Minibinder mutations against a Roseobacteraceae DUF1330 protein

The starting design is a 91-residue minibinder that sets its fourth strand and second helix against a DUF1330 domain-containing protein from Roseobacteraceae. All structures here are predicted, and every verdict on binding is computed from those models rather than measured.

Target sequence: MPVKVIALVTINDDQPRALAAYLEATLPLLEAVGGSITQRFTVQGQVVGSMPARSVMIIDYPSYEAVQELFESEAYQNIIPTRNLAFKDYTVSVVSMETTVI

Starting binder sequence: DIIDLEFEEEFVEKIILDFLLSGKEEITLKVKNGDKVVEVTIEIDPEEGKVYVKFDADGYSQAFSLDTDEVDPDEIAKVIVVFIKFVLVPR

Modelled complex:
Amino acid sequence: MPVKVIALVTINDDQPRALAAYLEATLPLLEAVGGSITQRFTVQGQVVGSMPARSVMIIDYPSYEAVQELFESEAYQNIIPTRNLAFKDYTVSVVSMETTVI
Amino acid sequence: DIIDLEFEEEFVEKIILDFLLSGKEEITLKVKNGDKVVEVTIEIDPEEGKVYVKFDADGYSQAFSLDTDEVDPDEIAKVIVVFIKFVLVPR
């Protein structure tokens, strides 16, 4: 069953080399599991509450198992220290489409 | 003069590298992949020893800087190309 992932991220603009390394390592991994970035948003401002991140990305995966395959892979695990340099905020959640109810 | 990433990727890196070595202080590039376009502005401050880079696309804006005493021009160009490719991921 296809799933969507919401990524809430804030790029650390003091570490562009780390971000470049992270993207170079991880974008092929995303493609290999059949994932794709389908939407991106920049947070313009907060209406209520504190800002959770500067950017929101929607990533489509063919299944929940594909998400696990990517994030649990040795290749991804090895790049986590680089990710920690590249982002000030980084969270990833698997979400479901809800059936609309009254 | 929009550079088409599908056909001219190797030239994007070369154009950026040539600029970085030129002694000029600013260049603006427009790069596309399909329907997606990014405008890239690269500014050099030789007294600070910094390169400032800004990416502007519909719904996306990002900026960063790199220290020229820590990163040589070849690596700076490669970092910028990676960001261009990320912004222009095909869909």

Along the binder's helix 2, Val79, Val82, Phe83 and Phe86 cover a target helix running from Pro16 to Leu27, and Glu75 forms a salt bridge with target Arg17. From strand 4, Gln62 rests on target Ile11, while Phe64 and Leu66 meet target Pro16. Binder Gly59, in a loop, makes a backbone hydrogen bond to target Thr42. Each round mutates the working design, meaning the best binder so far, and is judged against it.

Round 1. The Phe86→Leu variant's affinity probably sinks far below that of the working design. In helix 2, Phe86 lies against target Leu23, Leu27 and Arg40 and has a backbone hydrogen bond to Arg40. Leucine still touches Leu23 and Arg40 but loses Leu27 and the bond. It is hydrophobic, but apparently too short to span this patch.

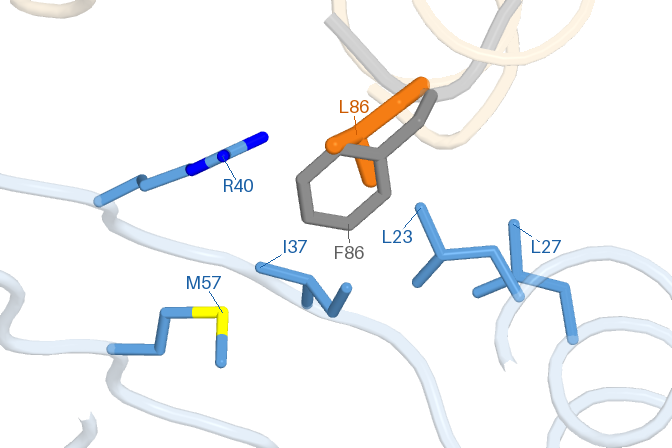
Phe86→Leu near target Leu23, Leu27, Ile37, Arg40 and Met57, with the old side chain gray, the new one orange and target residues blue. Each close-up shows one of several predicted models, with close polar atoms joined by dashes; the text counts only contacts that most of the models share.

Round 2. According to the model, Glu70→Leu likely diminishes binding sharply. Glu70, in a binder loop, only grazes target Arg17, and the variant cannot be placed on the target with confidence. Losing a negative charge near the arginine may matter, but so faint a contact does not account for the size of the drop.

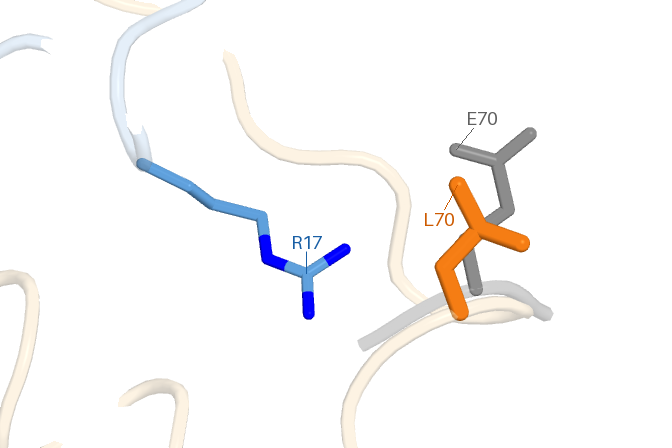
Glu70→Leu laid onto the earlier design's pose, beside target Arg17.

Round 3. The Phe64→Met variant is predicted to bind less well. Both side chains reach target Pro16 from strand 4, so the differences lie elsewhere. Binder Leu66 leaves target Arg17, Phe83 leaves target Ala20, and binder Lys36 comes near the like-charged target Arg40. These shifts seem to outweigh the gains, which include a backbone hydrogen bond between binder Ser65 and target Asp13.

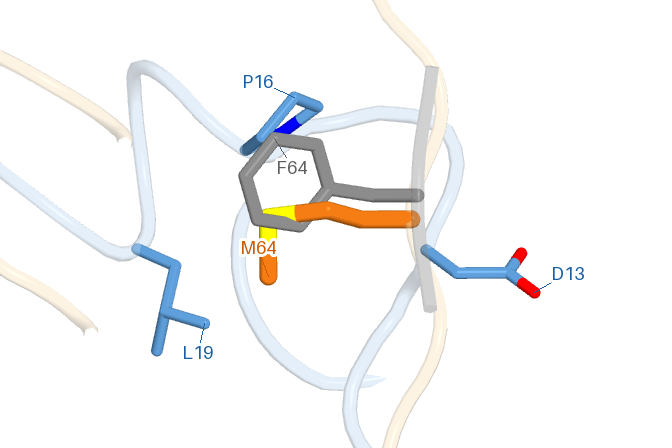
Phe64→Met with target Asp13, Pro16 and Leu19.

Round 4. The Phe86→Gln form is expected to grip the target far less tightly. Where the ring covered target Leu23, Leu27 and Arg40, the glutamine variant has no reliable docked position. A polar amide is probably a poor partner for the leucines.

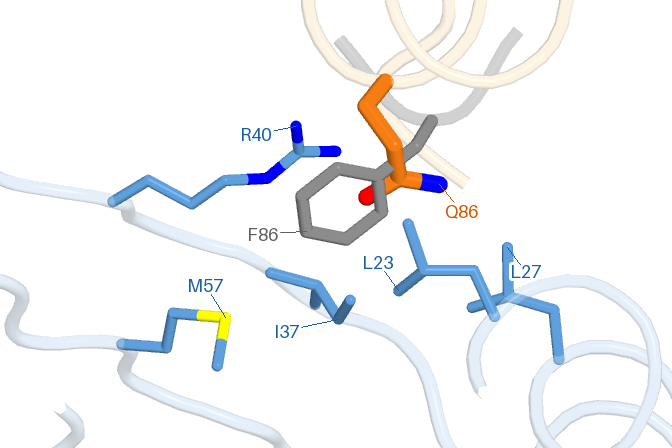
Phe86→Gln with target Leu23, Leu27, Ile37, Arg40 and Met57.

Round 5. With Phe86→Met applied, predicted binding is reduced. Methionine keeps target Leu23 and the backbone bond to Arg40, but trades packing on Leu27 and Arg40 for Leu19. The penalty is milder than with leucine or glutamine, which suggests that a long, flexible, nonpolar chain can partly stand in for the ring.

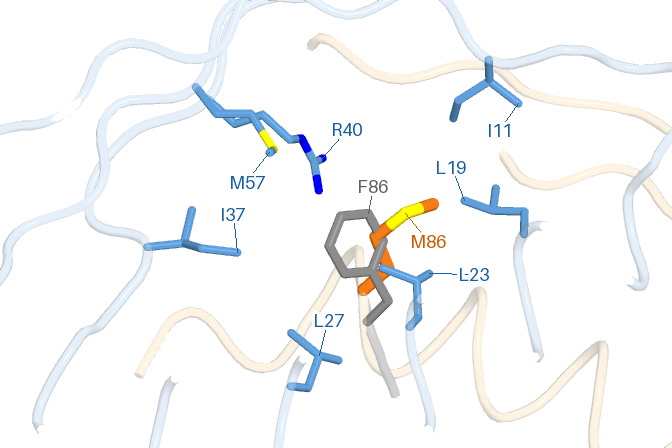
Phe86→Met among target Ile11, Leu19, Leu23, Leu27, Ile37, Arg40 and Met57.

Round 6. Relative to the working design, Ala63→Met lowers computed affinity. On strand 4, alanine just brushes target Asp13, and methionine makes no lasting contact with the target. Binder Phe64 picks up target Leu19, and the contacts leave the decline unexplained.

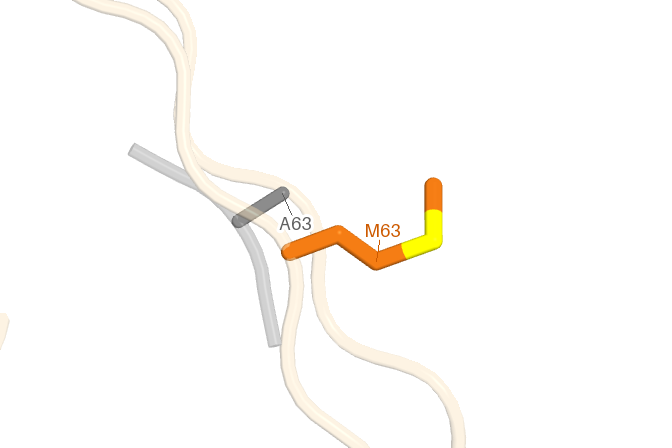
Ala63→Met, with no target residue close enough to be drawn.

Round 7. The Val79→Ile variant's affinity probably rises above that of the working design. This helix 2 position sits on target Arg17 and Ala20 before and after. Isoleucine's extra carbon plausibly fills the space between the small alanine and the arginine's aliphatic stem more snugly. The gain comes even though binder Lys36 approaches the positive target Arg40. Ile79 is carried forward.

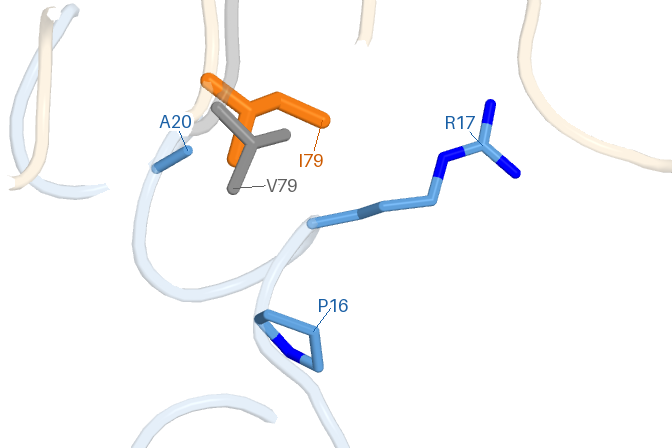
Val79→Ile with target Pro16, Arg17 and Ala20.

Round 8. The model suggests that Val82→Tyr weakens binding. In helix 2, valine contacts target Ala20 and Leu23, and tyrosine extends to Glu24 as well. However, the neighboring binder Phe83 loses target Ala20. The bulky ring may be prying the two helices out of their close fit.

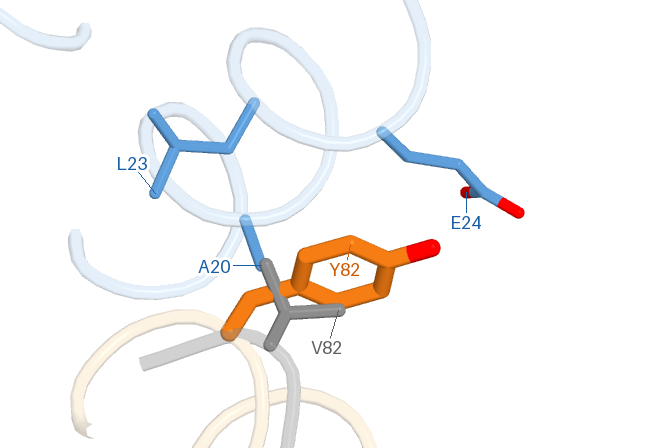
Val82→Tyr against target Ala20, Leu23 and Glu24.

Round 9. The Ser65→Thr variant comes out as a weaker binder in the prediction. Either residue only skims target Pro16 from strand 4. Binder Phe83 gains target Leu23 but loses Pro16, while Leu66 comes off target Arg17 and Val89 off target Ile37. The added methyl may shift how the binder sits, though no direct contact shows why.

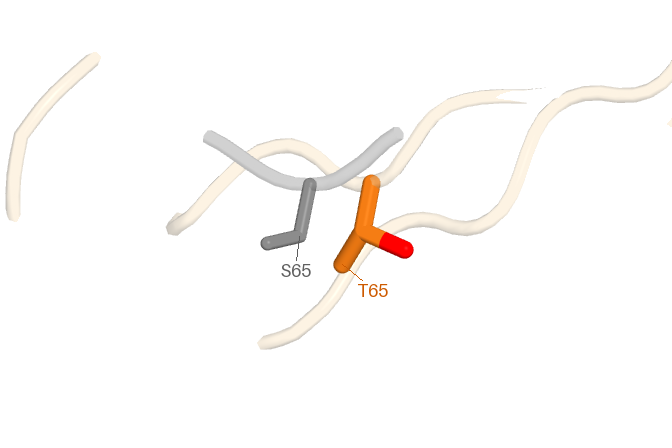
Ser65→Thr, with no target residue near enough to appear.

Round 10. The Phe64→Asn + Leu66→Ile form is predicted to grip the target more tightly. On strand 4, Asn64 gives up the ring's packing on target Pro16 and lightly touches Ile11, Asp13 and Leu19. Ile66 keeps Pro16 but releases Arg17.

Farther along the binder, Gly59 now pairs backbone to backbone with target Thr42, Ser61 makes a backbone hydrogen bond to the same residue, and Tyr60 settles on target Arg40. A hydrogen bond from Gln62 to target Asp13 is lost, as is packing by Val89 and Pro90 on target Ile37 and Thr38. The strand appears to seat better, but neither mutation can be credited alone. Both join the working design.

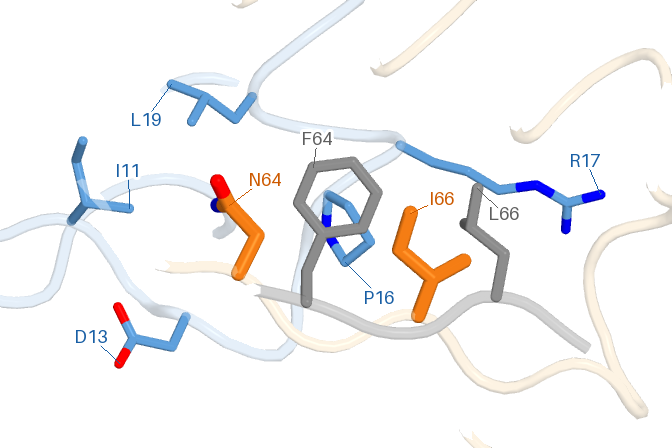
Phe64→Asn + Leu66→Ile with target Ile11, Asp13, Pro16, Arg17 and Leu19.

Round 11. With Tyr60→Asp applied, binding is presumably much reduced. The tyrosine on strand 4 lies against target Arg40 and Met57, whereas aspartate holds no stable contact. The binder also loses its Gly59 and Ser61 bonds to target Thr42 and the Gln62 contact with target Ile11. Despite the arginine's charge, this site seems to need a broad packing surface more than an acid.

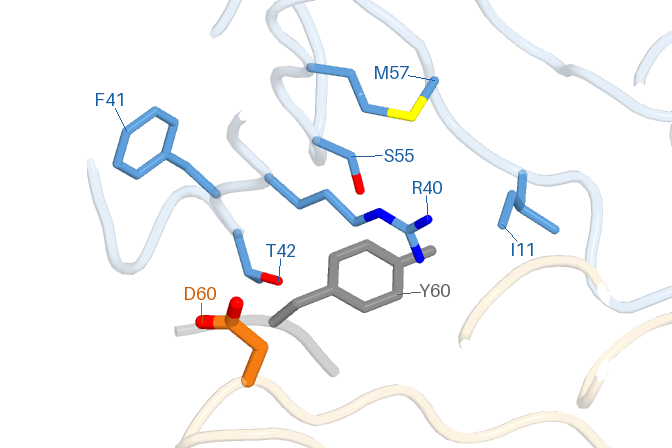
Tyr60→Asp with target Ile11, Arg40, Phe41, Thr42, Ser55 and Met57.

Round 12. Against the working design, Gln62→Glu lowers predicted affinity steeply. Glutamine packs against target Ile11, which glutamate scarcely reaches. The backbone bonds from binder Gly59 to target Thr42 and from Ser65 to target Asp13 also disappear. The side chains are nearly the same shape, so the likely problem is a negative charge beside a hydrophobic residue and near Asp13.

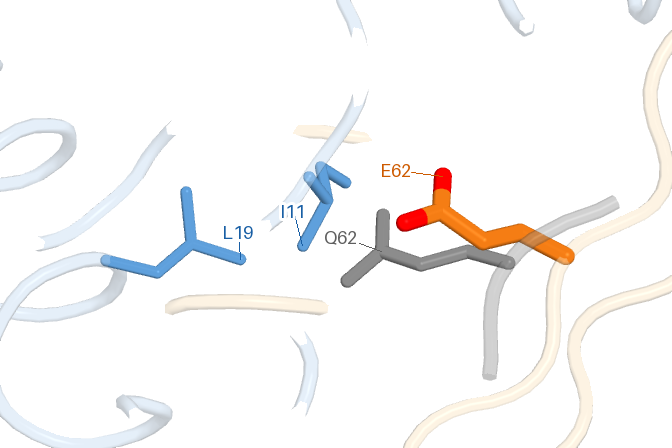
Gln62→Glu with target Ile11 and Leu19.

Round 13. The Ser65→Asn + Val87→Gln variant's affinity probably falls well below that of the working design. Asn65 leans on target Asp13 in place of serine's backbone pairing with it. In helix 2, position 87 goes from a backbone hydrogen bond with target Arg40 to a glancing touch. Binder Gly59 also loses its pairing with target Thr42. These missing bonds may explain the drop, but the blame cannot be divided between the mutations.

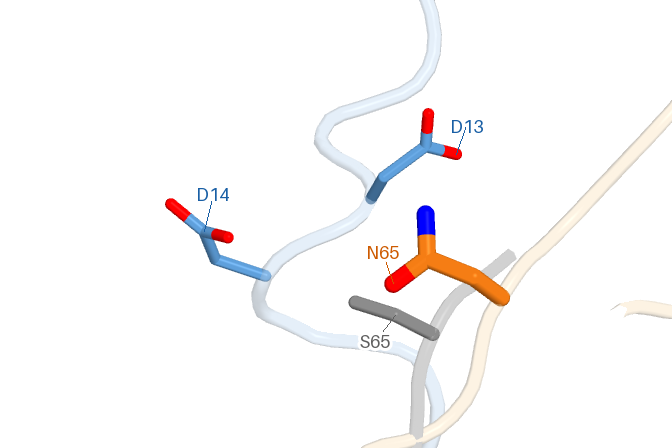
Ser65→Asn beside target Asp13 and Asp14.

Round 14. Going by the model, Gly59→Asn likely enhances binding. This loop residue keeps its backbone pairing with target Thr42 and now has a side chain that rests on target Phe41. An amide can lie against an aromatic ring, and replacing glycine may also steady the loop. Asn59 stays in the working design.

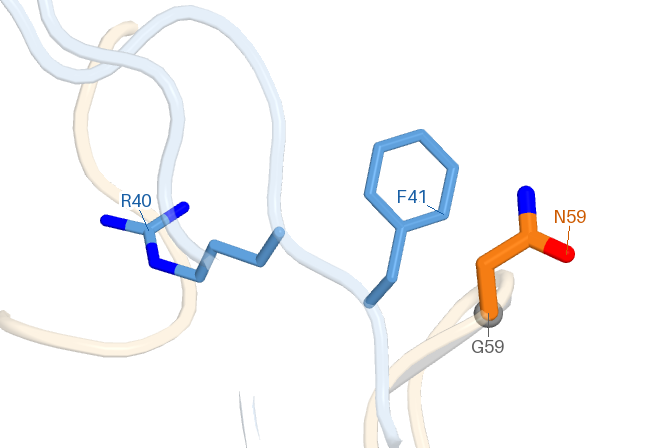
Gly59→Asn with target Arg40 and Phe41.

Round 15. The Gln62→Glu + Val89→Ala variant is predicted to bind far worse. This time Glu62 stays on target Ile11, and Ala89, in the loop after helix 2, retains valine's backbone bond to target Arg40. The contacts therefore explain little. Glu62 was costly alone in round 12, so its charge is a reasonable suspect, while the effect of Ala89 remains unknown.

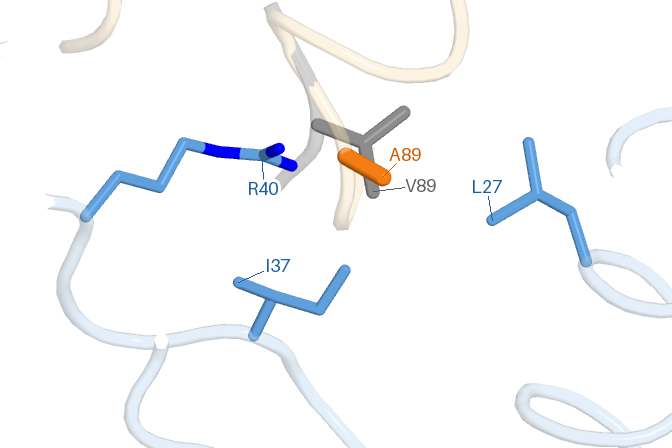
Val89→Ala near target Leu27, Ile37 and Arg40.

Round 16. The Ser65→Asn + Phe86→Gln form is expected to hold the target much less tightly. In the working design, Ser65 pairs with the backbone of target Asp13, and Phe86 covers target Leu23, Leu27, Ile37 and Met57. The variant finds no dependable binding position. Gln86 alone did the same in round 4, so losing the ring may be sufficient.

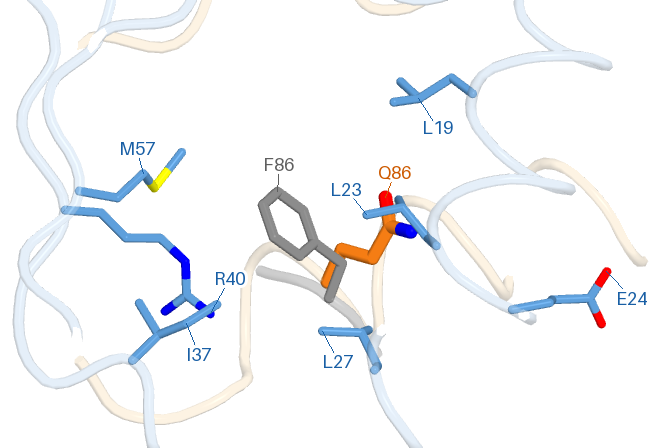
Phe86→Gln laid onto the earlier design's pose, with target Leu19, Leu23, Glu24, Leu27, Ile37, Arg40 and Met57.

Round 17. With Val82→Lys + Phe83→Ala applied, modelled binding is greatly reduced. Val82 had covered target Ala20, Leu23 and Glu24, and Phe83 had covered Pro16, Leu19, Ala20 and Leu23. The model can no longer dock the binder convincingly. Adding a charge and removing a ring probably spoils this hydrophobic core, whatever lysine might gain from target Glu24. Their separate effects are unresolved.

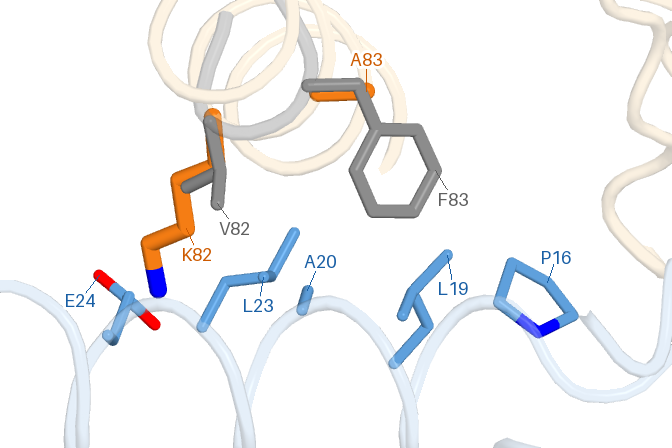
Val82→Lys + Phe83→Ala laid onto the earlier design's pose, with target Pro16, Leu19, Ala20, Leu23 and Glu24.

Round 18. With the working design as the baseline, Val82→Tyr greatly lowers computed affinity. Valine already reaches target Ala20, Leu23 and Glu24, and the tyrosine variant has no trustworthy placement. The penalty is larger than in round 8, perhaps because the reseated interface has less room for a ring.

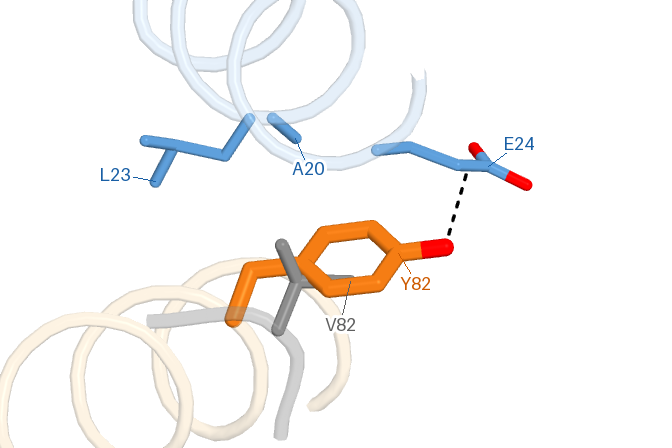
Val82→Tyr with target Ala20, Leu23 and Glu24.

The best design overall is the one from round 14, carrying Gly59→Asn + Phe64→Asn + Leu66→Ile + Val79→Ile. Its interface is modelled with confidence, and it is predicted to bind far better than the starting design.

Final binder sequence: DIIDLEFEEEFVEKIILDFLLSGKEEITLKVKNGDKVVEVTIEIDPEEGKVYVKFDADNYSQANSIDTDEVDPDEIAKIIVVFIKFVLVPR

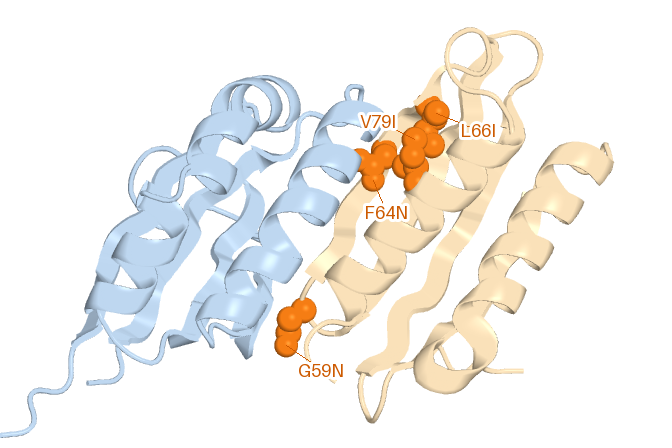
The whole final complex, with the target pale blue, the binder pale orange and the side chains that differ from the start as orange spheres.

On this target, the predictions favor close hydrophobic cover of the helix from Pro16 to Leu27. Binder position 86 prefers phenylalanine, which spans target Leu23, Leu27, Ile37 and Met57. Beside it, the favored arrangement keeps Phe83, a compact valine at 82 and isoleucine at 79. Binder Glu75 and Glu70 remain as acidic neighbors of target Arg17.

The predictions also favor a well-seated strand 4, with backbone hydrogen bonds to target Thr42 and Asp13. That means binder Asn59 on target Phe41, an aromatic Tyr60 on target Arg40 and Met57, and a neutral Gln62 on target Ile11. Small residues are retained at 63 and 65, and Asn64 and Ile66 are supported only as a pair. The binder changes to avoid are acids at 60 or 62, a bulky ring at 82, leucine at 70, and smaller or polar replacements for Phe86.